Designing a minibinder for a clostridial cell wall binding repeat protein

The target is a cell wall binding repeat-containing protein from Clostridia, and the sequence used here may be just one domain of it.

Target sequence: MRKHTKALATIMAAATLAMASAVTSLANTGWLNVQNKWYYYDEAGNSVRNQWVENDKDLFWLKDNGEMAIQSWVKYDNSWYWVNAQGAMVTDSWIPITNNWYYVGQDGKMLADTWFEYNHRTYYLTESGAAAKGWVELDGKWYYFDRNNGDMKRGTTIDGYTVNEDGVYVK

The starting binder is a helical protein of 80 residues: MDLEGMSPKEAVKLVKEELIKEGFEAYKSGDEDAYEEFLEEAKELANLGVDFNEVLHKLQGDDDDEAMDFYFDVLRRLNQ

The site on the target has two main parts. One is a helical stretch near the start of the chain, including Arg2, Leu8 and Met12. The other is a surface of strands and loops bearing Trp94, Trp101, Tyr118, Arg121, Tyr123 and Asn149. Every structure and every effect on binding described here is computed, not measured. Each variant is made by swapping residues in the best design so far and is compared with that design.

What happens when Leu45Asn, His57Asn, Phe72Ser and Arg76Leu are made together? The variant ranks far lower and is dropped. In the starting binder, Leu45 rests on the target's Thr5 and Leu8, and His57 hydrogen-bonds to its Tyr118. Phe72 sits among the target's Trp94, Trp101, Tyr123 and Asn149, while Arg76 lies against Trp101 and hydrogen-bonds to Asn149. The model cannot place the variant reliably, so its new contacts are unknown. Trading a large ring for a small serine in an aromatic patch is a plausible cost, but no swap can be singled out.

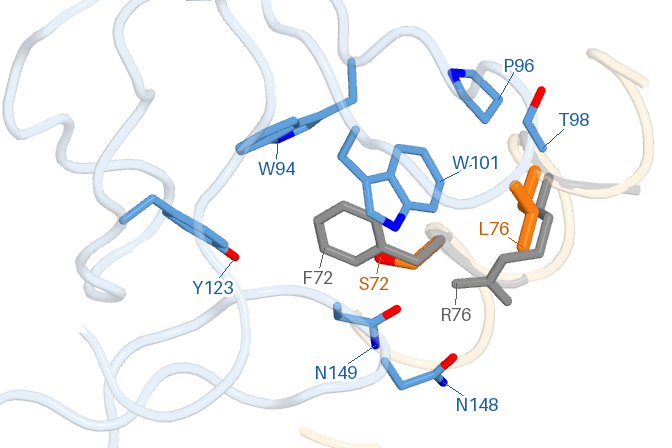
Phe72Ser and Arg76Leu near the target's Trp94, Trp101 and Asn149, with the variant laid onto the earlier pose, old side chains in gray, new ones in orange and target residues in blue. Here and below, any dashes link polar atoms that lie close in one sampled model; the text counts only contacts that most of the models share.

What does Asp69Leu do on its own? It is expected to hurt, and the binder keeps its aspartate. Asp69, in the fourth helix, only grazes the target's Arg121 and Asn149, yet with leucine the binder's position becomes uncertain. A negative charge probably suits the neighborhood of that arginine, even without close contact.

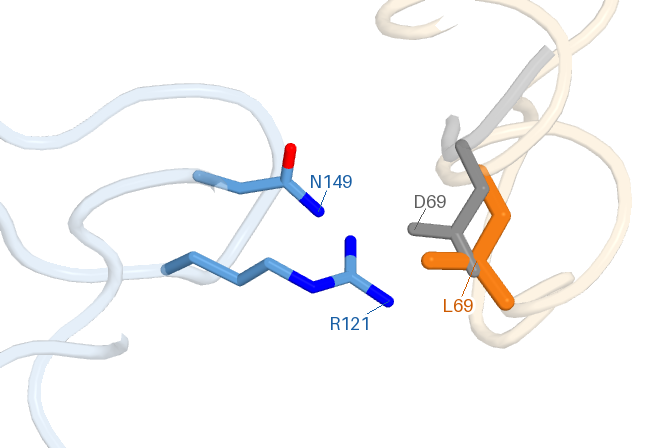
Asp69Leu with the target's Arg121 and Asn149.

How does the set Phe38Val, Gln60Thr, Asp62His and Asp63Gln fare? It ranks about level and is not kept. Thr60 preserves the glutamine's hydrogen bond to the target's Tyr118 and reaches Asn119 through its own backbone. The binder's loop aspartates only brushed the target's His120; His62 now has no regular partner, and Gln63 skims Asn119. Position 38 stays out of the interface. Little is gained or lost, which fits the outcome.

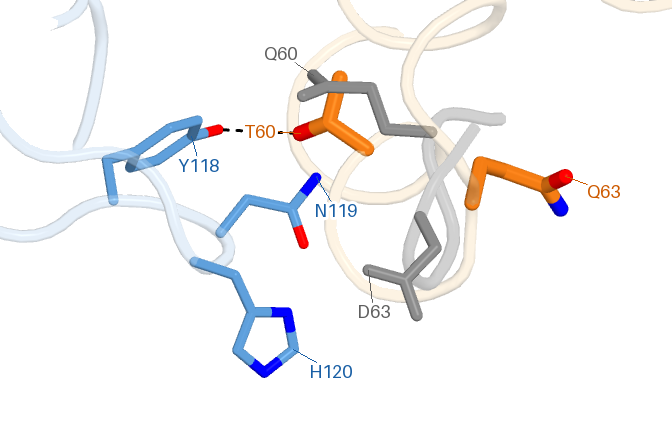
Gln60Thr and Asp63Gln with the target's Tyr118, Asn119 and His120.

What comes of Phe70Tyr? The predicted effect is neutral, so phenylalanine stays. Neither ring makes lasting contact with the target, leaving the added hydroxyl without a partner there. Elsewhere, the binder's Glu22 gains a salt bridge to the target's Lys3, while hydrogen bonds to the target's Gln86 and Asp92 disappear.

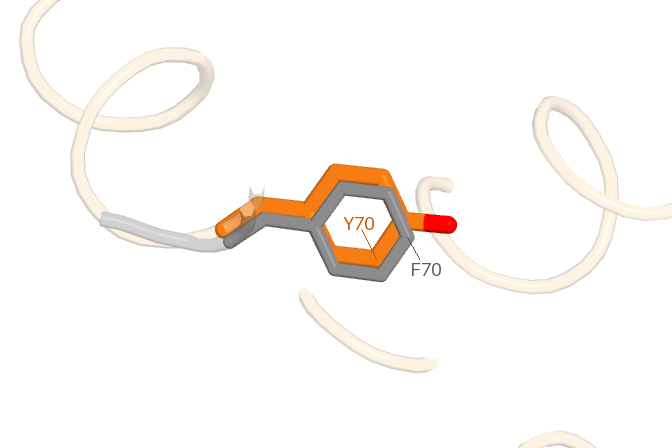
Phe70Tyr, with no target residue near enough to be drawn.

How does the model respond to Leu45Phe? The ranking is essentially unchanged, and the swap is set aside. From the binder's second helix, leucine touches the target's Thr5 and Leu8, whereas phenylalanine covers His4, Leu8 and Ile11. There appears to be room for a larger hydrophobic group beside the target's helix, but no clear reward for it.

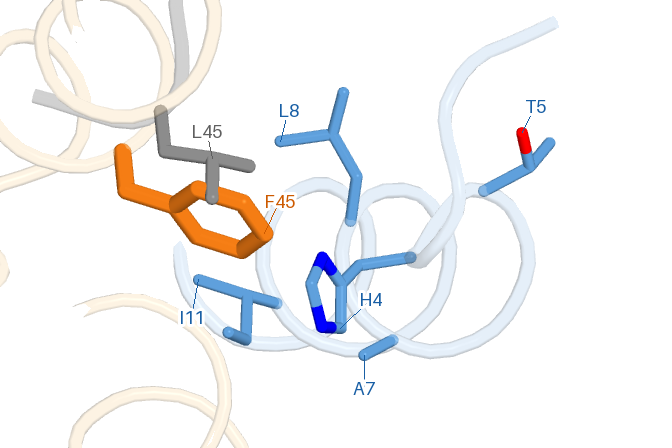
Leu45Phe with the target's His4, Thr5, Leu8 and Ile11.

What about Met1Gln, Glu44Tyr and Phe72Ile? This variant is less likely to bind, by the model, and is discarded. The binder's Met1 had no regular contact, but its Glu44 formed a salt bridge with the target's Arg2, which tyrosine cannot do. Isoleucine is hydrophobic but shorter than phenylalanine and branched near the backbone, so it may fit poorly against the target's Trp94 and Trp101. No dependable pose emerges to test either idea.

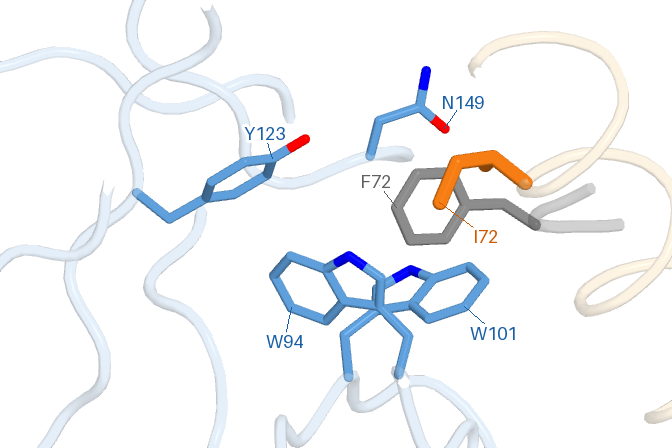
Phe72Ile with the target's Trp94, Trp101, Tyr123 and Asn149.

Where do Leu45Asn, Gly49Val and Asp69Val lead? The predicted effect is strongly negative, with no trustworthy placement, and none is kept. The swaps remove the leucine that met the target's Leu8, add bulk to a binder loop that skirts the target's Met12 and Gln86, and take away the charge near its Arg121. Since replacing Asp69 alone already lowers the ranking, that swap is a reasonable suspect, though the others may contribute.

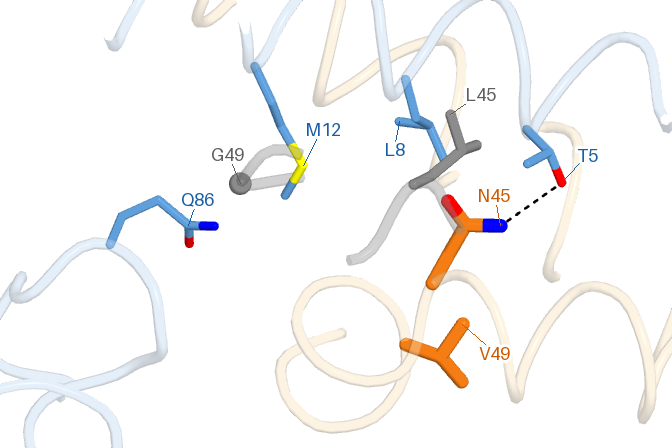
Leu45Asn and Gly49Val with the target's Thr5, Leu8, Met12 and Gln86.

What is the result of Glu44Gln, Met68Gln and Phe72Met? The variant ranks about the same and is not adopted. The pose shifts, and Gln44 lacks the salt bridge to the target's Arg2. Gln68 stays against the target's Tyr118 and Arg121, as methionine did, and adds hydrogen bonds to Asn119 and Tyr123. Met72 loses the target's Tyr123 but still meets Trp94, Trp101 and Asn149. In this combination, a long, flexible hydrophobic chain seems able to stand in for the ring.

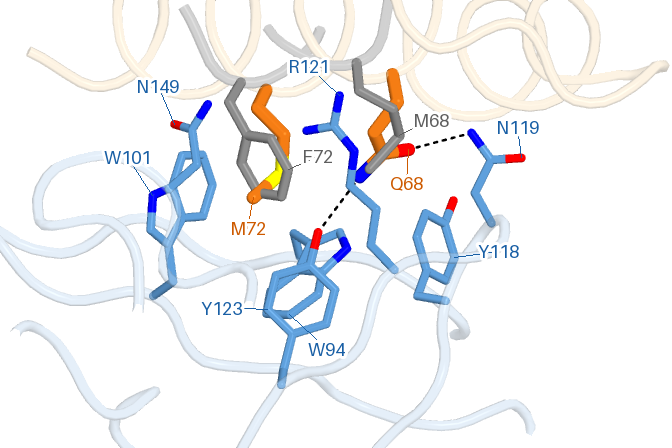
Met68Gln and Phe72Met with the target's Trp94, Trp101, Tyr118, Asn119, Arg121 and Tyr123.

What do Glu18Asp, Leu48Glu, Val55Ala and Met68Ile do together? The modelled interface improves, and this becomes the best design so far. Asp18 keeps the glutamate's hydrogen bond to the target's His4 and also nestles against it. Glu48 gives up leucine's contact with the target's Ala9 and only brushes Gln86, while position 55 remains out of contact. Ile68 holds the target's Asn119 and Arg121 but lets go of Tyr118. The binder's first helix also gains contacts with the target's Ala7 and Ile11. That extra packing may help, but no one swap can be credited.

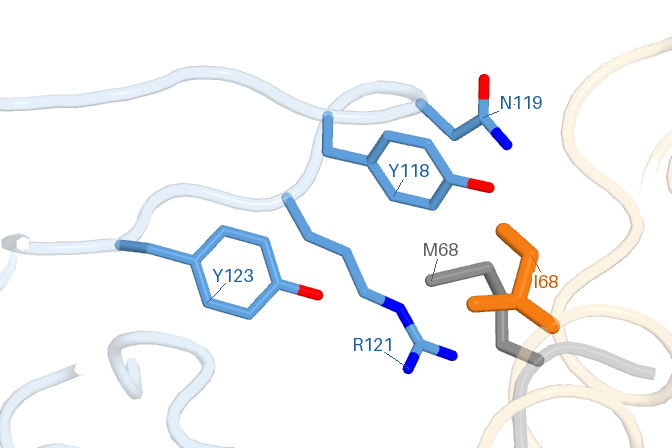
Met68Ile with the target's Tyr118, Asn119, Arg121 and Tyr123.

What follows from Asp69Thr? The variant ranks much lower, so aspartate stays. In the best design so far, Asp69 forms a salt bridge with the target's Arg121, and with threonine the model finds no convincing pose. Both a hydrophobic and a neutral polar replacement have now ranked lower on their own, suggesting that the charge is what matters.

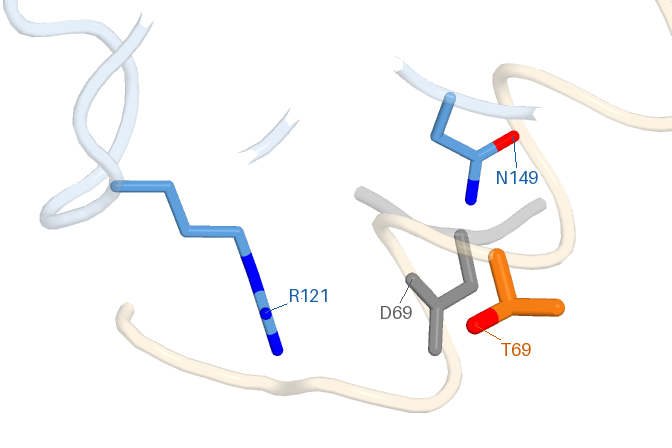
Asp69Thr with the target's Arg121 and Asn149.

How does Tyr71Leu turn out? It is expected to help and is carried forward. The tyrosine lay against the target's Trp94 and Tyr118 and hydrogen-bonded to the Trp94 backbone, whereas leucine has no persistent target contact. The binder's Asn53 now bonds to that backbone instead, and its Glu48 reaches the target's Met12. The smaller side chain may let its neighbors settle differently, but the contacts alone do not explain the gain.

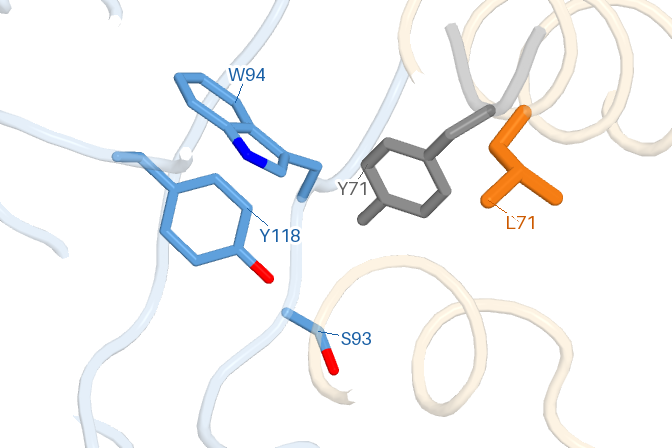
Tyr71Leu with the target's Ser93, Trp94 and Tyr118.

What is the effect of Glu22Gln, Gly49Val, Leu75Thr and Arg76Ile? The modelled interface deteriorates sharply, leaving no reliable pose, and the swaps are dropped. Glu22 had a salt bridge to the target's Lys3, and Gly49 lay near its Gln86. Leu75 and Arg76 both leaned on the target's Trp101, with the arginine also hydrogen-bonding to Asn149 and the Asn148 backbone. Shorter, branched side chains would probably cover that tryptophan less well, and isoleucine cannot supply those bonds, though the blame cannot be apportioned.

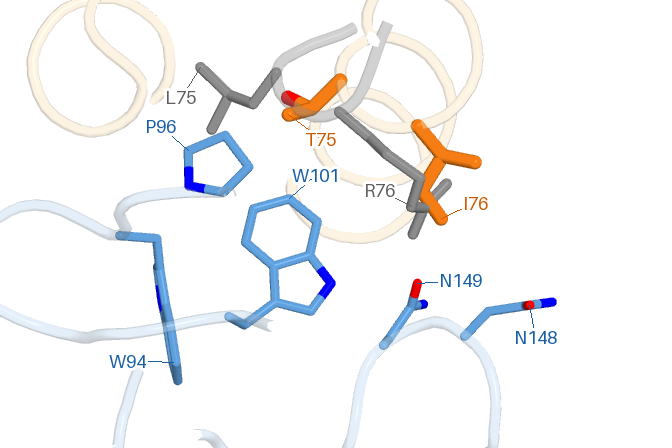
Arg76Ile and Leu75Thr with the target's Trp94, Trp101, Asn148 and Asn149.

What happens with Asn53Phe, Asp63Leu and Phe72Lys? The variant is far less likely to bind, by the model, and is not kept. Phenylalanine cannot make Asn53's side-chain hydrogen bond to the backbone of the target's Trp94, and Lys72 would bring a charge to the target's tryptophans near the positive Arg121. Asp63 had only a glancing contact with the target's His120. The placement is too uncertain to show which change matters most.

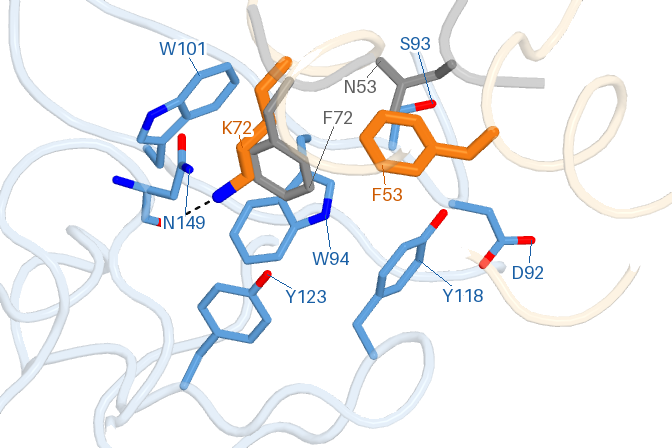
Phe72Lys and Asn53Phe with the target's Ser93, Trp94, Trp101 and Asn149.

How do Asp18Ile, Leu56Phe, Ile68Gln and Gln80Arg perform? They are expected to hurt considerably and are discarded. Ile18 loses the hydrogen bond to the target's His4, and Phe56 loses leucine's contact with its Tyr118. Position 80 has no partner before or after. Gln68 again hydrogen-bonds to the target's Asn119 and Tyr123, but the binder's Asp65 loses its salt bridge to Arg121. Gln68 was tolerated in an earlier combination, so the cause may lie elsewhere; its added bonds do not rescue this one.

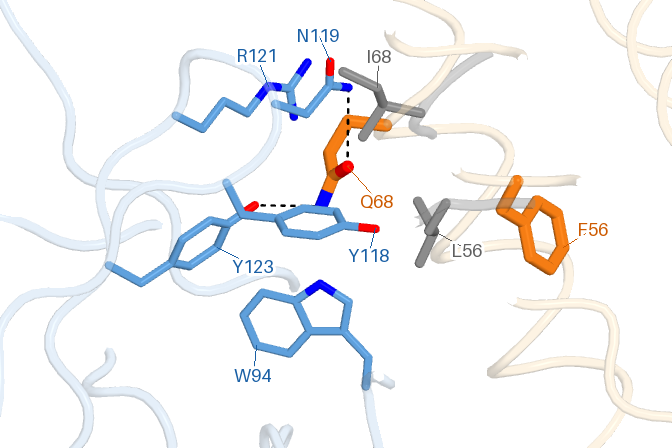
Ile68Gln and Leu56Phe with the target's Tyr118, Asn119, Arg121 and Tyr123.

What do Glu22Leu, Gly61His and Phe72Glu bring? The predicted effect is large and negative, so the best design so far stands. Leucine cannot reproduce Glu22's salt bridge to the target's Lys3 or its hydrogen bond to His4, and histidine adds bulk to a binder loop near the target's His120. Glu72 would press a carboxylate against the target's Trp94 and Trp101, which is probably costly. Without a credible pose, these remain inferences.

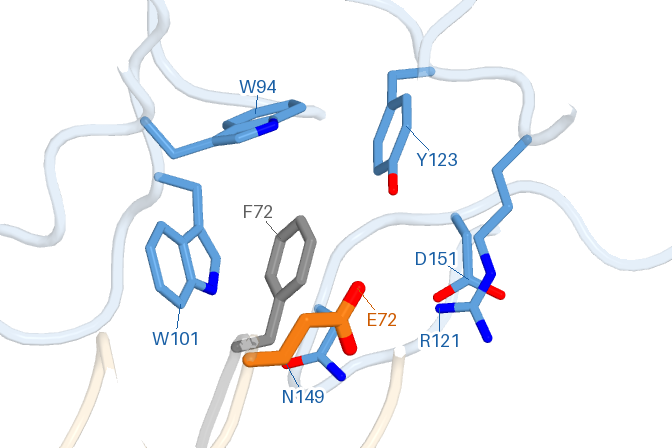
Phe72Glu with the target's Trp94, Trp101, Tyr123 and Asn149, with the variant laid onto the earlier pose.

Where does the set Glu41Leu, Leu45Ile, Ala46Gly and Gly49Asp rank? It ranks far lower and is left behind. Leu41 loses the glutamate's hydrogen bonds to the target's Thr5, and Ile45 no longer reaches its Leu8. Gly46 loses alanine's faint contact with the target's Gln86, while Asp49 skims Val90 instead of Gln86. The pose shifts, and the binder's Asp18 and Asn53 lose hydrogen bonds too. Glycine may also loosen the second helix, whose lost contacts find little replacement.

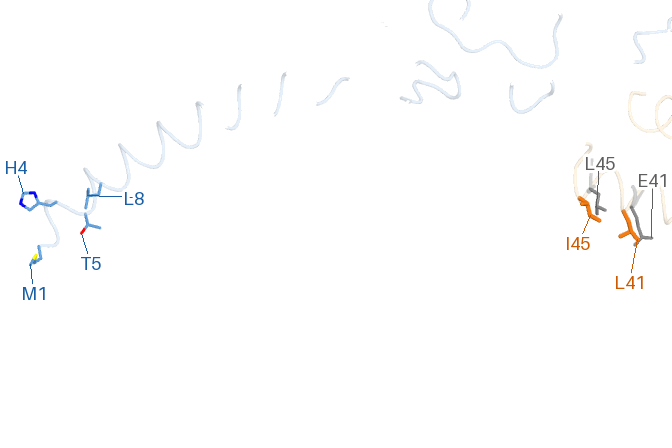
Glu41Leu and Leu45Ile with the target's His4, Thr5 and Leu8.

What comes of Leu19Met, Leu45Glu and Gln60Val? The variant ranks higher and becomes the best design so far. Met19 gives up leucine's contact with the target's His4, and Glu45 leaves its Leu8, only grazing Ala9. Val60 rests on the target's Tyr118 and Asn119, where Gln60 touched the tyrosine and made a backbone hydrogen bond to the asparagine. The pose shifts, and the binder's unchanged Lys9 forms salt bridges with the target's Asp56 and Asp58. That pairing may account for the gain, but which swap brings it about is unknown.

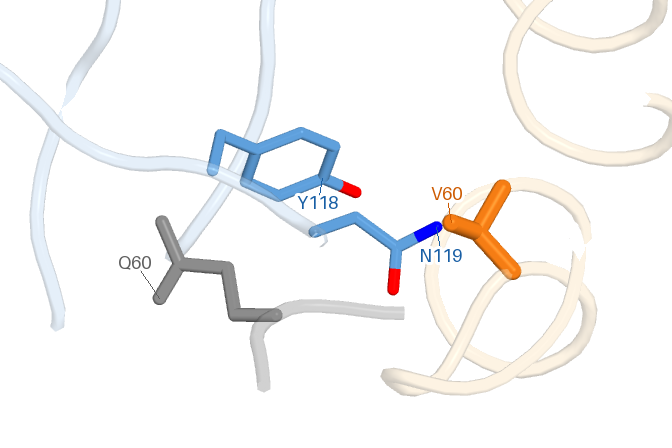
Gln60Val with the target's Tyr118 and Asn119, with the old binder laid onto the new pose.

This variant is the best overall. It ranks far above the start, has a confidently predicted interface, and carries Glu18Asp, Leu19Met, Leu45Glu, Leu48Glu, Val55Ala, Gln60Val, Met68Ile and Tyr71Leu.

Final sequence: MDLEGMSPKEAVKLVKEDMIKEGFEAYKSGDEDAYEEFLEEAKEEANEGVDFNEALHKLVGDDDDEAIDFLFDVLRRLNQ

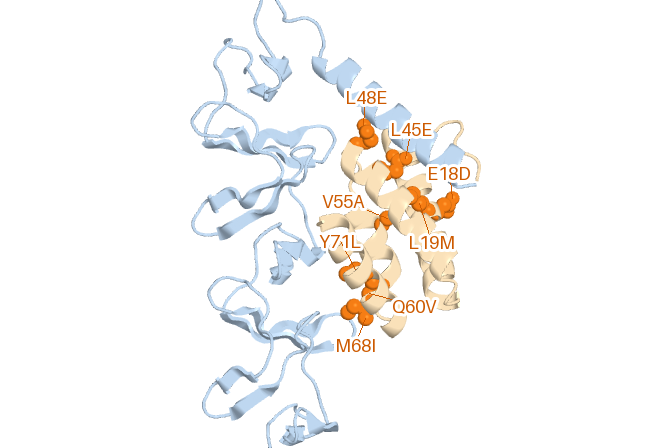
The whole final complex, with the target in pale blue, the binder in pale orange and side chains that differ from the start as orange spheres.

What does this target want from a binder? The predictions most clearly favor a negative charge at binder position 69, facing the target's Arg121, and leucine over tyrosine at 71. They also favor a large hydrophobic side chain at 72 against the target's Trp94 and Trp101, supported by Leu75 and by Arg76, which hydrogen-bonds to the target's Asn149. That evidence comes from combined swaps, in which methionine at 72 is tolerated.

Around this core, the best model sets the binder's Val60 and Ile68 against the target's Tyr118 to Arg121 stretch, and His57 against its Trp94. The binder's Lys9 pairs with the target's Asp56 and Asp58, while Val12 and Val15 cover the target's Met12 and Leu8. Binder position 45 need not be hydrophobic.

The predictions argue against removing the charge at 69. More tentatively, they disfavor small, branched or charged residues at 72, hydrophobic replacements for Arg76, and any side chain added at Gly49, whose backbone finally hydrogen-bonds to the target's Gln86.